Tuning a nanobody against a phosphocarrier protein

The target is a phosphocarrier protein from Verrucomicrobiota, or possibly one domain of it, and the binder is a 112-residue nanobody (VHH). Every structure and binding change described here comes from computational prediction, with nothing measured at the bench.

Target sequence: MSIQKELTIRNKMGMHARPAAQFVKRASKYQCDVWVEKDDEPVNGKSIMGLMMLAAGRGETIKIIADGSDAEAAVADLEELVTSGFGDSE

Starting nanobody: EVQLVESGGGLVQAGGSLRLSCVASGIGASVNRMAWYRQPPGNERDWVATILGERLVYADSVKGRFTVSRDNAKNTLYLQMNSLEPEDTATYYCWDISNDIWGQGTLVTVSS

Computed backbone of the complex, before any changes:
């Protein structure tokens, strides 16, 4: 089962080390595969290094792609993280 | 530390209903960000349903039959299971997503 969702980065500094670590921590708890795509370039959503290479800044759009039995739950959880600005406003 | 205890499992005939409970205890316990998973005998753990604040998400296999609710005053998460089928036979676990804590599970057996 594959689910995807486009989201806009809201936090000031974008997908840097701390947001990437938060994303990986949540994504890694799920059984499904998780990918994150910017400009048609997918990276492993369970890899901090992959997410940092995305260089997704404030206002840029990313696509979360999840595939597996709990994909819908994973996307819902990760959507909350991204739309909240990764838990804070820094 | 947060601990989760599931209860309410048992033997039920196909077409029947059960309500499972998951009680969260400990300092900082809450039931705001929780999930139900199940593990059928001899199979991998499958996602059932998730609650994230006010948002509820269900697996396709249980939509329309299972309902998640909670009682914040009792720090209790519920899974109301209706129209049970033999394929619902599994050990059901609750998961505290924020604290990454699992309960020990409660066995549900659905006989035909």

Residues are numbered sequentially along each chain, not by an antibody scheme. The starting design sits against an acidic helical stretch of the target, from E72 to E80, and a neighboring patch around K29. From CDR1, the nanobody's R33 forms salt bridges with target D77 and E80, close to the target's positively charged R26. In CDR2, L52 rests against target A76 and D77, R55 pairs with E79, and V57 touches E72. In CDR3, W95 covers target K29 and Y30, and D100 also meets K29.

The framework takes part too. Its Y37 hydrogen bonds to target D70, W47 lies across D70, E72 and A73, and R45 makes a backbone hydrogen bond with Q31. Both K63 and the like-charged D60 sit near target E72, the lysine forming a salt bridge.

Each variant is compared with the parent sequence, the best design up to that point. Substitutions are always in the nanobody.

1. R55L replaces the CDR2 arginine that leans on target A76 and forms a salt bridge with E79. This variant is predicted to bind more weakly than the parent sequence. Its placement on the target is uncertain, so no new contacts can be named. Leucine could suit a small nonpolar neighbor like alanine, but it has no charge to offer E79, which may be the cost.

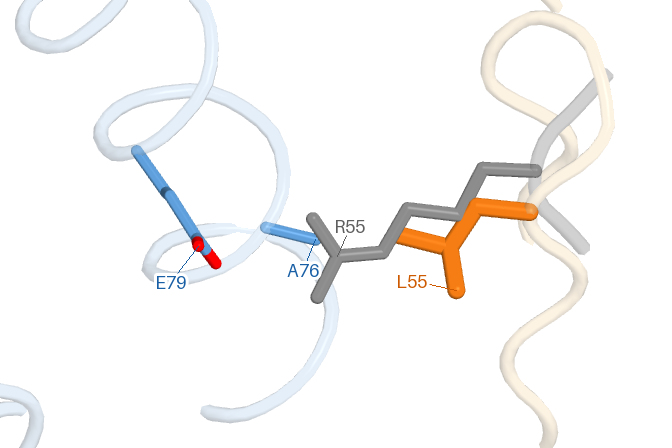
R55L beside target A76 and E79, with the old side chain in gray, the new one in orange and target residues in blue. Dashes in these pictures mark polar contacts in a single prediction; some don't hold up in repeat predictions, and the text doesn't count them.

2. R33H changes the CDR1 arginine that pairs with target D77 and E80 near R26. With this substitution, the nanobody is predicted to bind worse. The model finds no reliable arrangement for the complex. Histidine is shorter and mostly neutral, so it probably makes a poor partner for the acidic side chains.

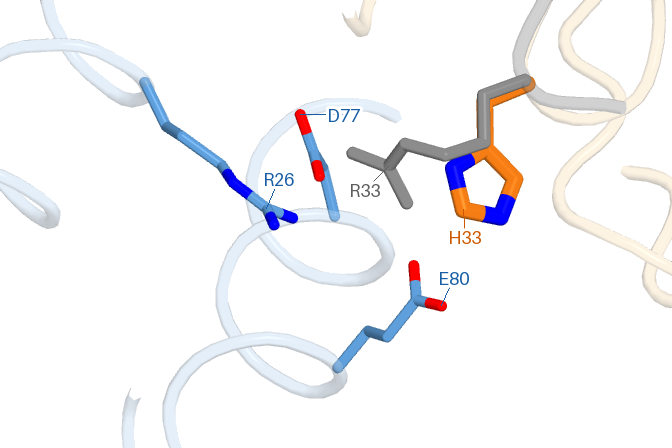
R33H with target R26, D77 and E80.

3. D100W puts a large aromatic group in place of the CDR3 aspartate that rests against target K29. The computed verdict is strongly detrimental. The variant cannot be positioned with confidence. Tryptophan may be too bulky here, and it also removes a negative charge from beside a lysine.

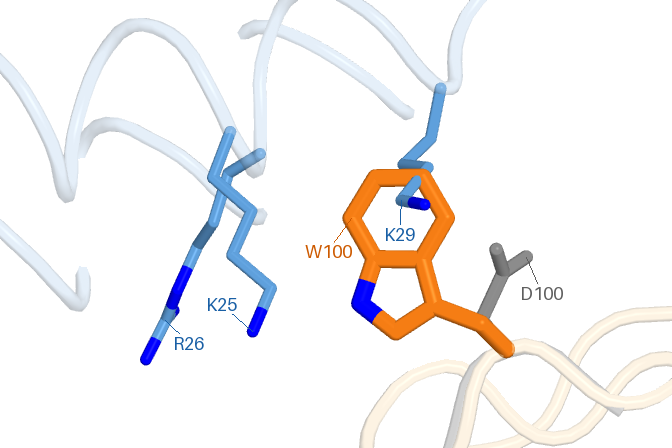
D100W laid onto the parent's pose, with target K25, R26 and K29.

4. L52N swaps the CDR2 leucine lying against target A76 and D77 for a polar residue of similar size. The sequence containing L52N is expected to bind much more loosely. No dependable binding geometry emerges. Leucine likely supplies a nonpolar fit against the helix, which an amide that prefers water would not reproduce.

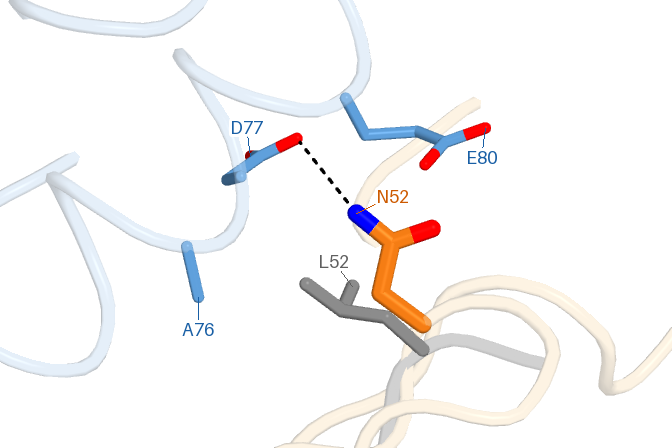
L52N with target A76, D77 and E80.

5. R33M trades the arginine bridging target D77 and E80 for a long, uncharged side chain. The variant is predicted to show far weaker binding than the parent sequence. Where it would sit is unclear. Methionine keeps much of arginine's reach and ends any repulsion from target R26, so the result suggests that the salt bridges are worth more than that repulsion costs.

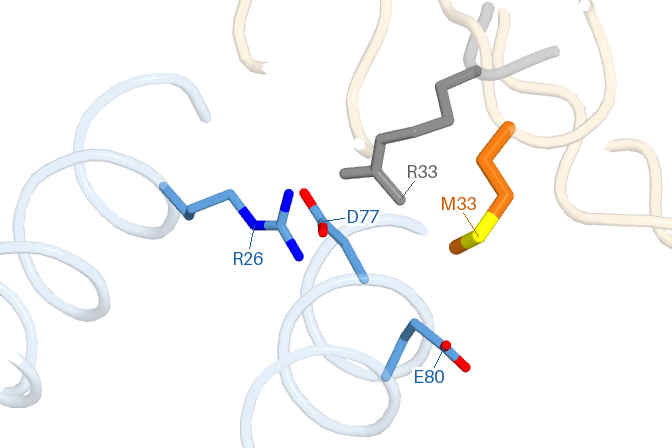
R33M with target R26, D77 and E80.

6. L52F offers an aromatic ring where leucine touches target A76 and D77. If this change is made, predicted binding gets worse. The modelled complex is too uncertain to read for contacts. The loss is smaller than with asparagine, consistent with a position that prefers nonpolar side chains but fits leucine's shape better than a rigid ring.

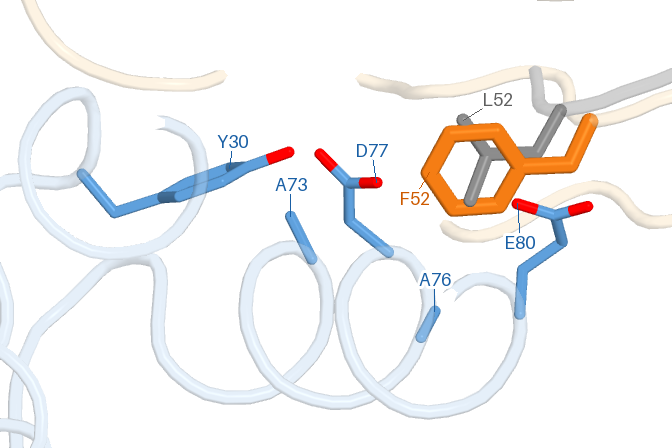
L52F with target Y30, A73, A76, D77 and E80.

7. R55W substitutes tryptophan for the arginine that contacts target A76 and pairs with E79. The prediction rates it highly detrimental. The nanobody has no well-defined placement. Like leucine, tryptophan cannot form the salt bridge, and its bulk may account for the larger penalty.

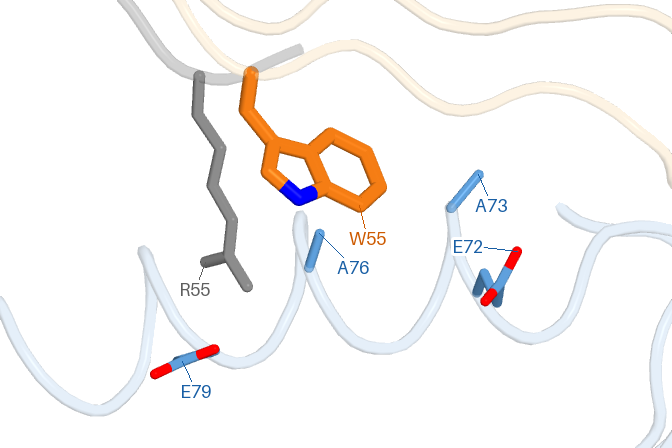
R55W with target E72, A73, A76 and E79.

8. T50H enlarges a CDR2 threonine that only grazes target A73. The resulting sequence binds much more loosely in the prediction. The model does not settle on a trustworthy complex. So light a contact does little to explain so large a loss, though there may simply be no room for a ring.

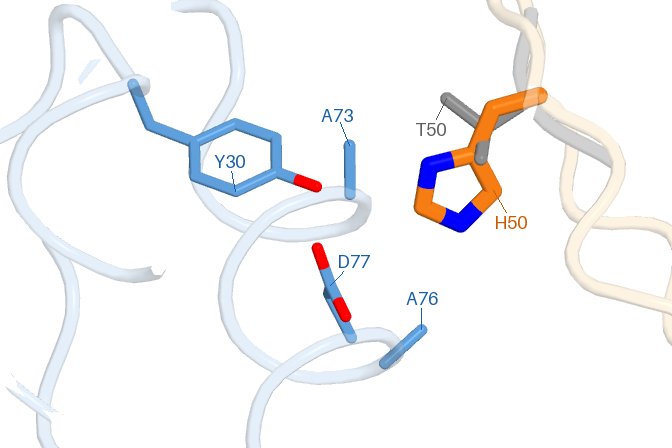
T50H with target Y30, A73, A76 and D77.

9. L52A trims the leucine against target A76 and D77 to a methyl group. This variant is expected to show far weaker binding than the parent sequence. Its position on the target is unresolved. Being nonpolar seems insufficient here, as the side chain probably also needs the length to reach the helix.

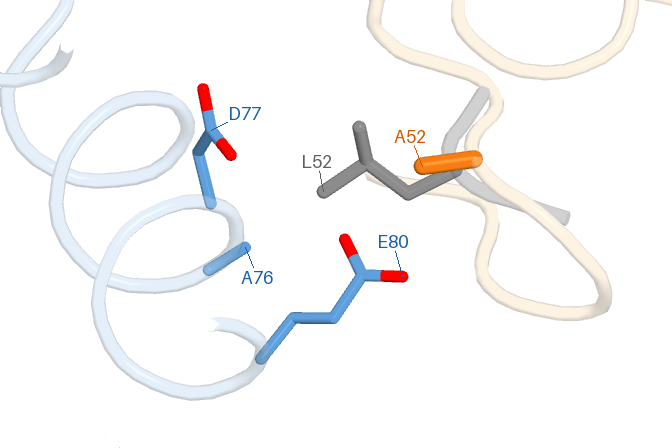
L52A laid onto the parent's pose, with target A76, D77 and E80.

10. R55N puts a short, neutral amide in place of the arginine spanning target A76 and E79. With it, the nanobody is predicted to bind worse. Its contacts cannot be assigned reliably. Aliphatic, aromatic and polar replacements have now each lost ground, which points to the charged reach toward E79 as the feature they all lack.

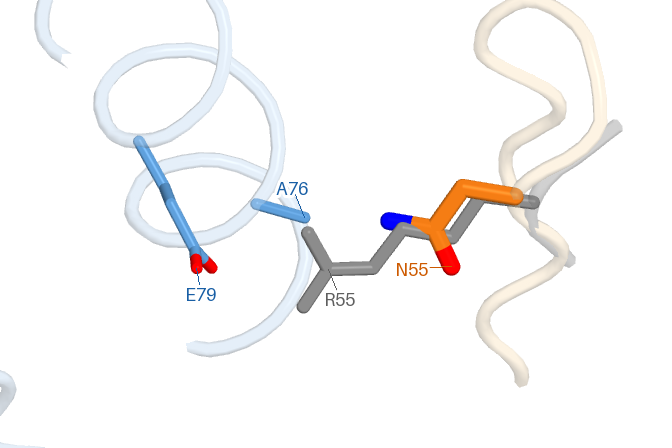
R55N with target A76 and E79.

11. D100G removes the side chain that lies against target K29. The computed effect is detrimental. The way this variant meets the target remains in doubt. Glycine gives up the contact and the charge and may loosen CDR3, though it costs less than tryptophan does.

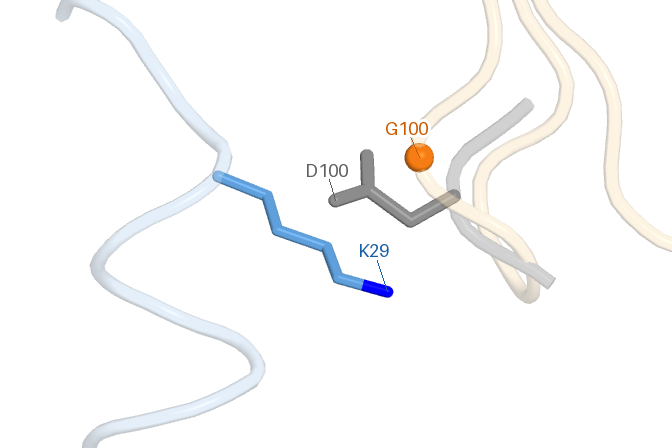
D100G with target K29.

12. G53N adds a side chain at a CDR2 position that has no consistent contact with the target. The sequence containing G53N is predicted to bind more tightly. The new asparagine hydrogen bonds to target E80. An amide is a natural donor for a carboxylate, and the gain plausibly comes from adding this interaction while keeping the neighboring leucine. G53N joins the parent sequence.

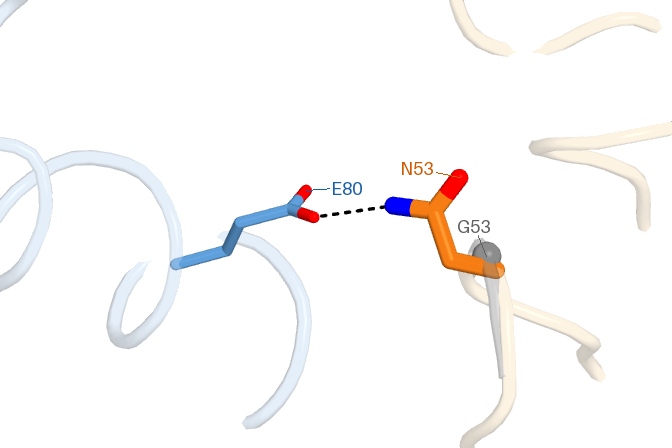
G53N with target E80.

13. S98D introduces a negative charge at a CDR3 serine that makes no regular target contact. This variant is expected to bind more strongly than the parent sequence. D98 makes a backbone hydrogen bond with target K29, while the nanobody's D100 loses its contact with K29 and R45 loses its bond to Q31. That exchange does not fully explain the gain, but an acid may be welcome near the target's basic K29 and R26. S98D is carried forward alongside G53N.

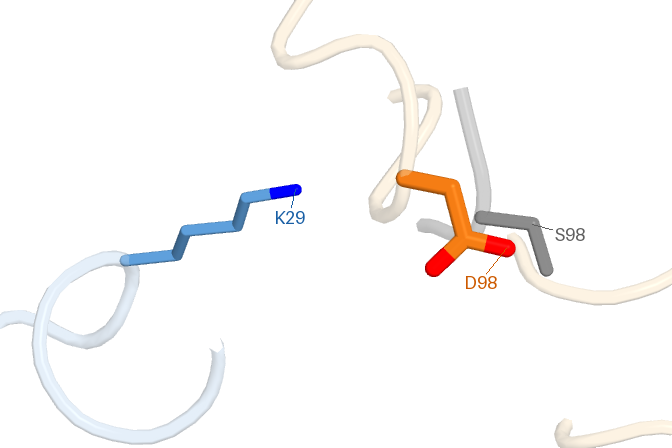
S98D with target K29.

14. V57L lengthens the CDR2 valine that rests against target E72. With this substitution, modelled binding gets better. Leucine brushes lightly over target E72, A73 and A76. Elsewhere, the nanobody's R45 regains its bond to Q31, D100 returns to K29, and D60 is no longer close to the like-charged E72. The benefit may come from a small reseating of the nanobody more than from leucine's own contacts. The parent sequence is now G53N/V57L/S98D.

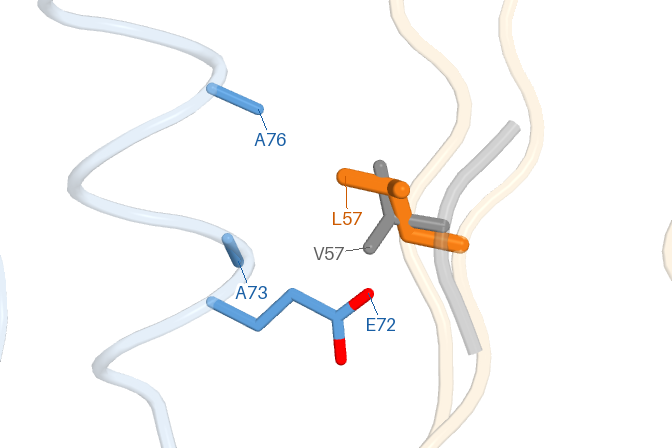
V57L with target E72, A73 and A76.

15. I97M changes a CDR3 isoleucine that, in the current parent, makes a backbone hydrogen bond with target K29. The predicted verdict is detrimental. Methionine lies against target D77 instead, the bond to K29 is gone, and the nanobody's L52 loses its own contact with D77. The longer, more flexible side chain may shift the loop and intrude on the leucine's place.

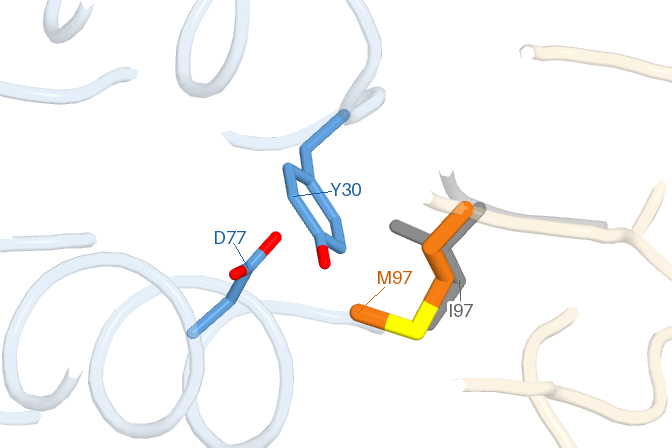
I97M with target Y30 and D77.

16. R33S shortens the arginine that still pairs with target D77 and E80 near R26. The sequence containing it is expected to bind much more loosely. Serine makes no lasting contact with the target. The nanobody's D98 gains a salt bridge to target R26, but this apparently falls well short of replacing the lost bridges to the acidic helix.

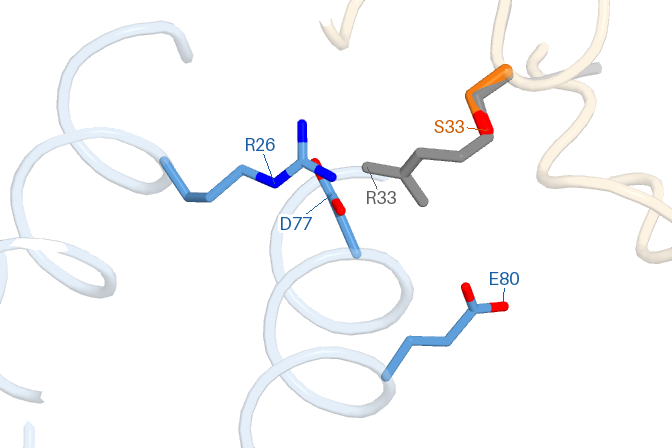
R33S with target R26, D77 and E80.

17. L52S places a small polar residue where leucine now covers target A76, D77 and E80. The variant is predicted to show far weaker binding than the parent sequence. Serine keeps only a glancing contact with E80. Together with the asparagine, alanine and phenylalanine results, this suggests that both leucine's size and its nonpolar surface matter.

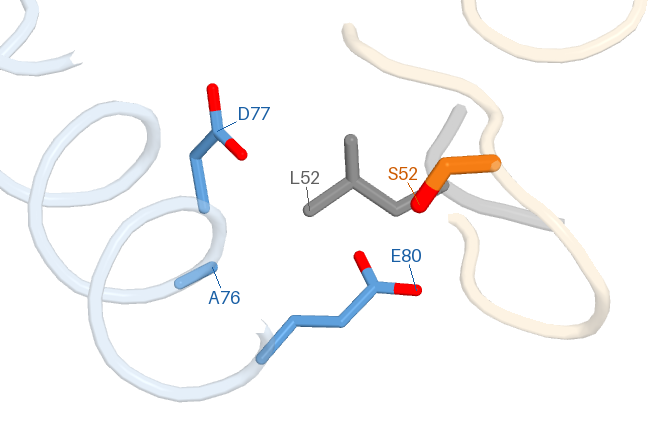
L52S with target A76, D77 and E80.

18. R33K keeps a positive charge at the position that bridges target D77 and E80. If this substitution is made, the nanobody is predicted to bind worse. Lysine holds on to E80 but not D77, and the nanobody's D98 again pairs with target R26. Charge probably explains why the penalty is milder than with serine, while arginine's broad guanidinium group seems necessary to engage D77 and E80 together.

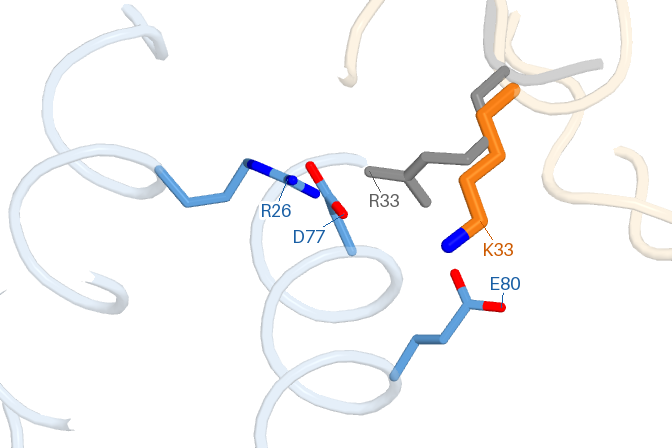
R33K with target R26, D77 and E80.

The best design overall is G53N/V57L/S98D. It is predicted to bind far better than the starting nanobody, and its interface is modelled with confidence.

Final nanobody: EVQLVESGGGLVQAGGSLRLSCVASGIGASVNRMAWYRQPPGNERDWVATILNERLLYADSVKGRFTVSRDNAKNTLYLQMNSLEPEDTATYYCWDIDNDIWGQGTLVTVSS

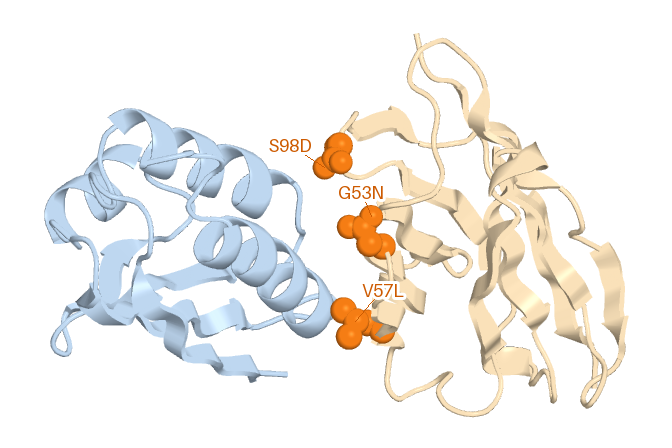
The whole final complex, with the target in pale blue, the nanobody in pale orange and the side chains that differ from the start as orange spheres.

The predictions favor a binder that meets this target's acidic helix with long, positive side chains and a well-fitted nonpolar one. That means arginine at nanobody position 33 for target D77 and E80, arginine at 55 for E79, and leucine at 52 against A76, D77 and E80. Every replacement tried at these positions lowers predicted binding. Around target K29, the predictions favor keeping I97 and D100 in CDR3. The nanobody's Y37, R45, W47 and W95 also contact the target in the final model, but their side-chain preferences are untested.

The computed gains come from modest changes at positions with little or no contact: an amide at 53, a slightly longer aliphatic side chain at 57 and an acid at 98. Of these, only D98 features among the final model's main contacts, so the other explanations are more tentative. The predictions argue against giving up either arginine, making position 52 smaller, polar or aromatic, putting methionine at 97 or glycine at 100, and introducing bulky rings at 50, 55 or 100.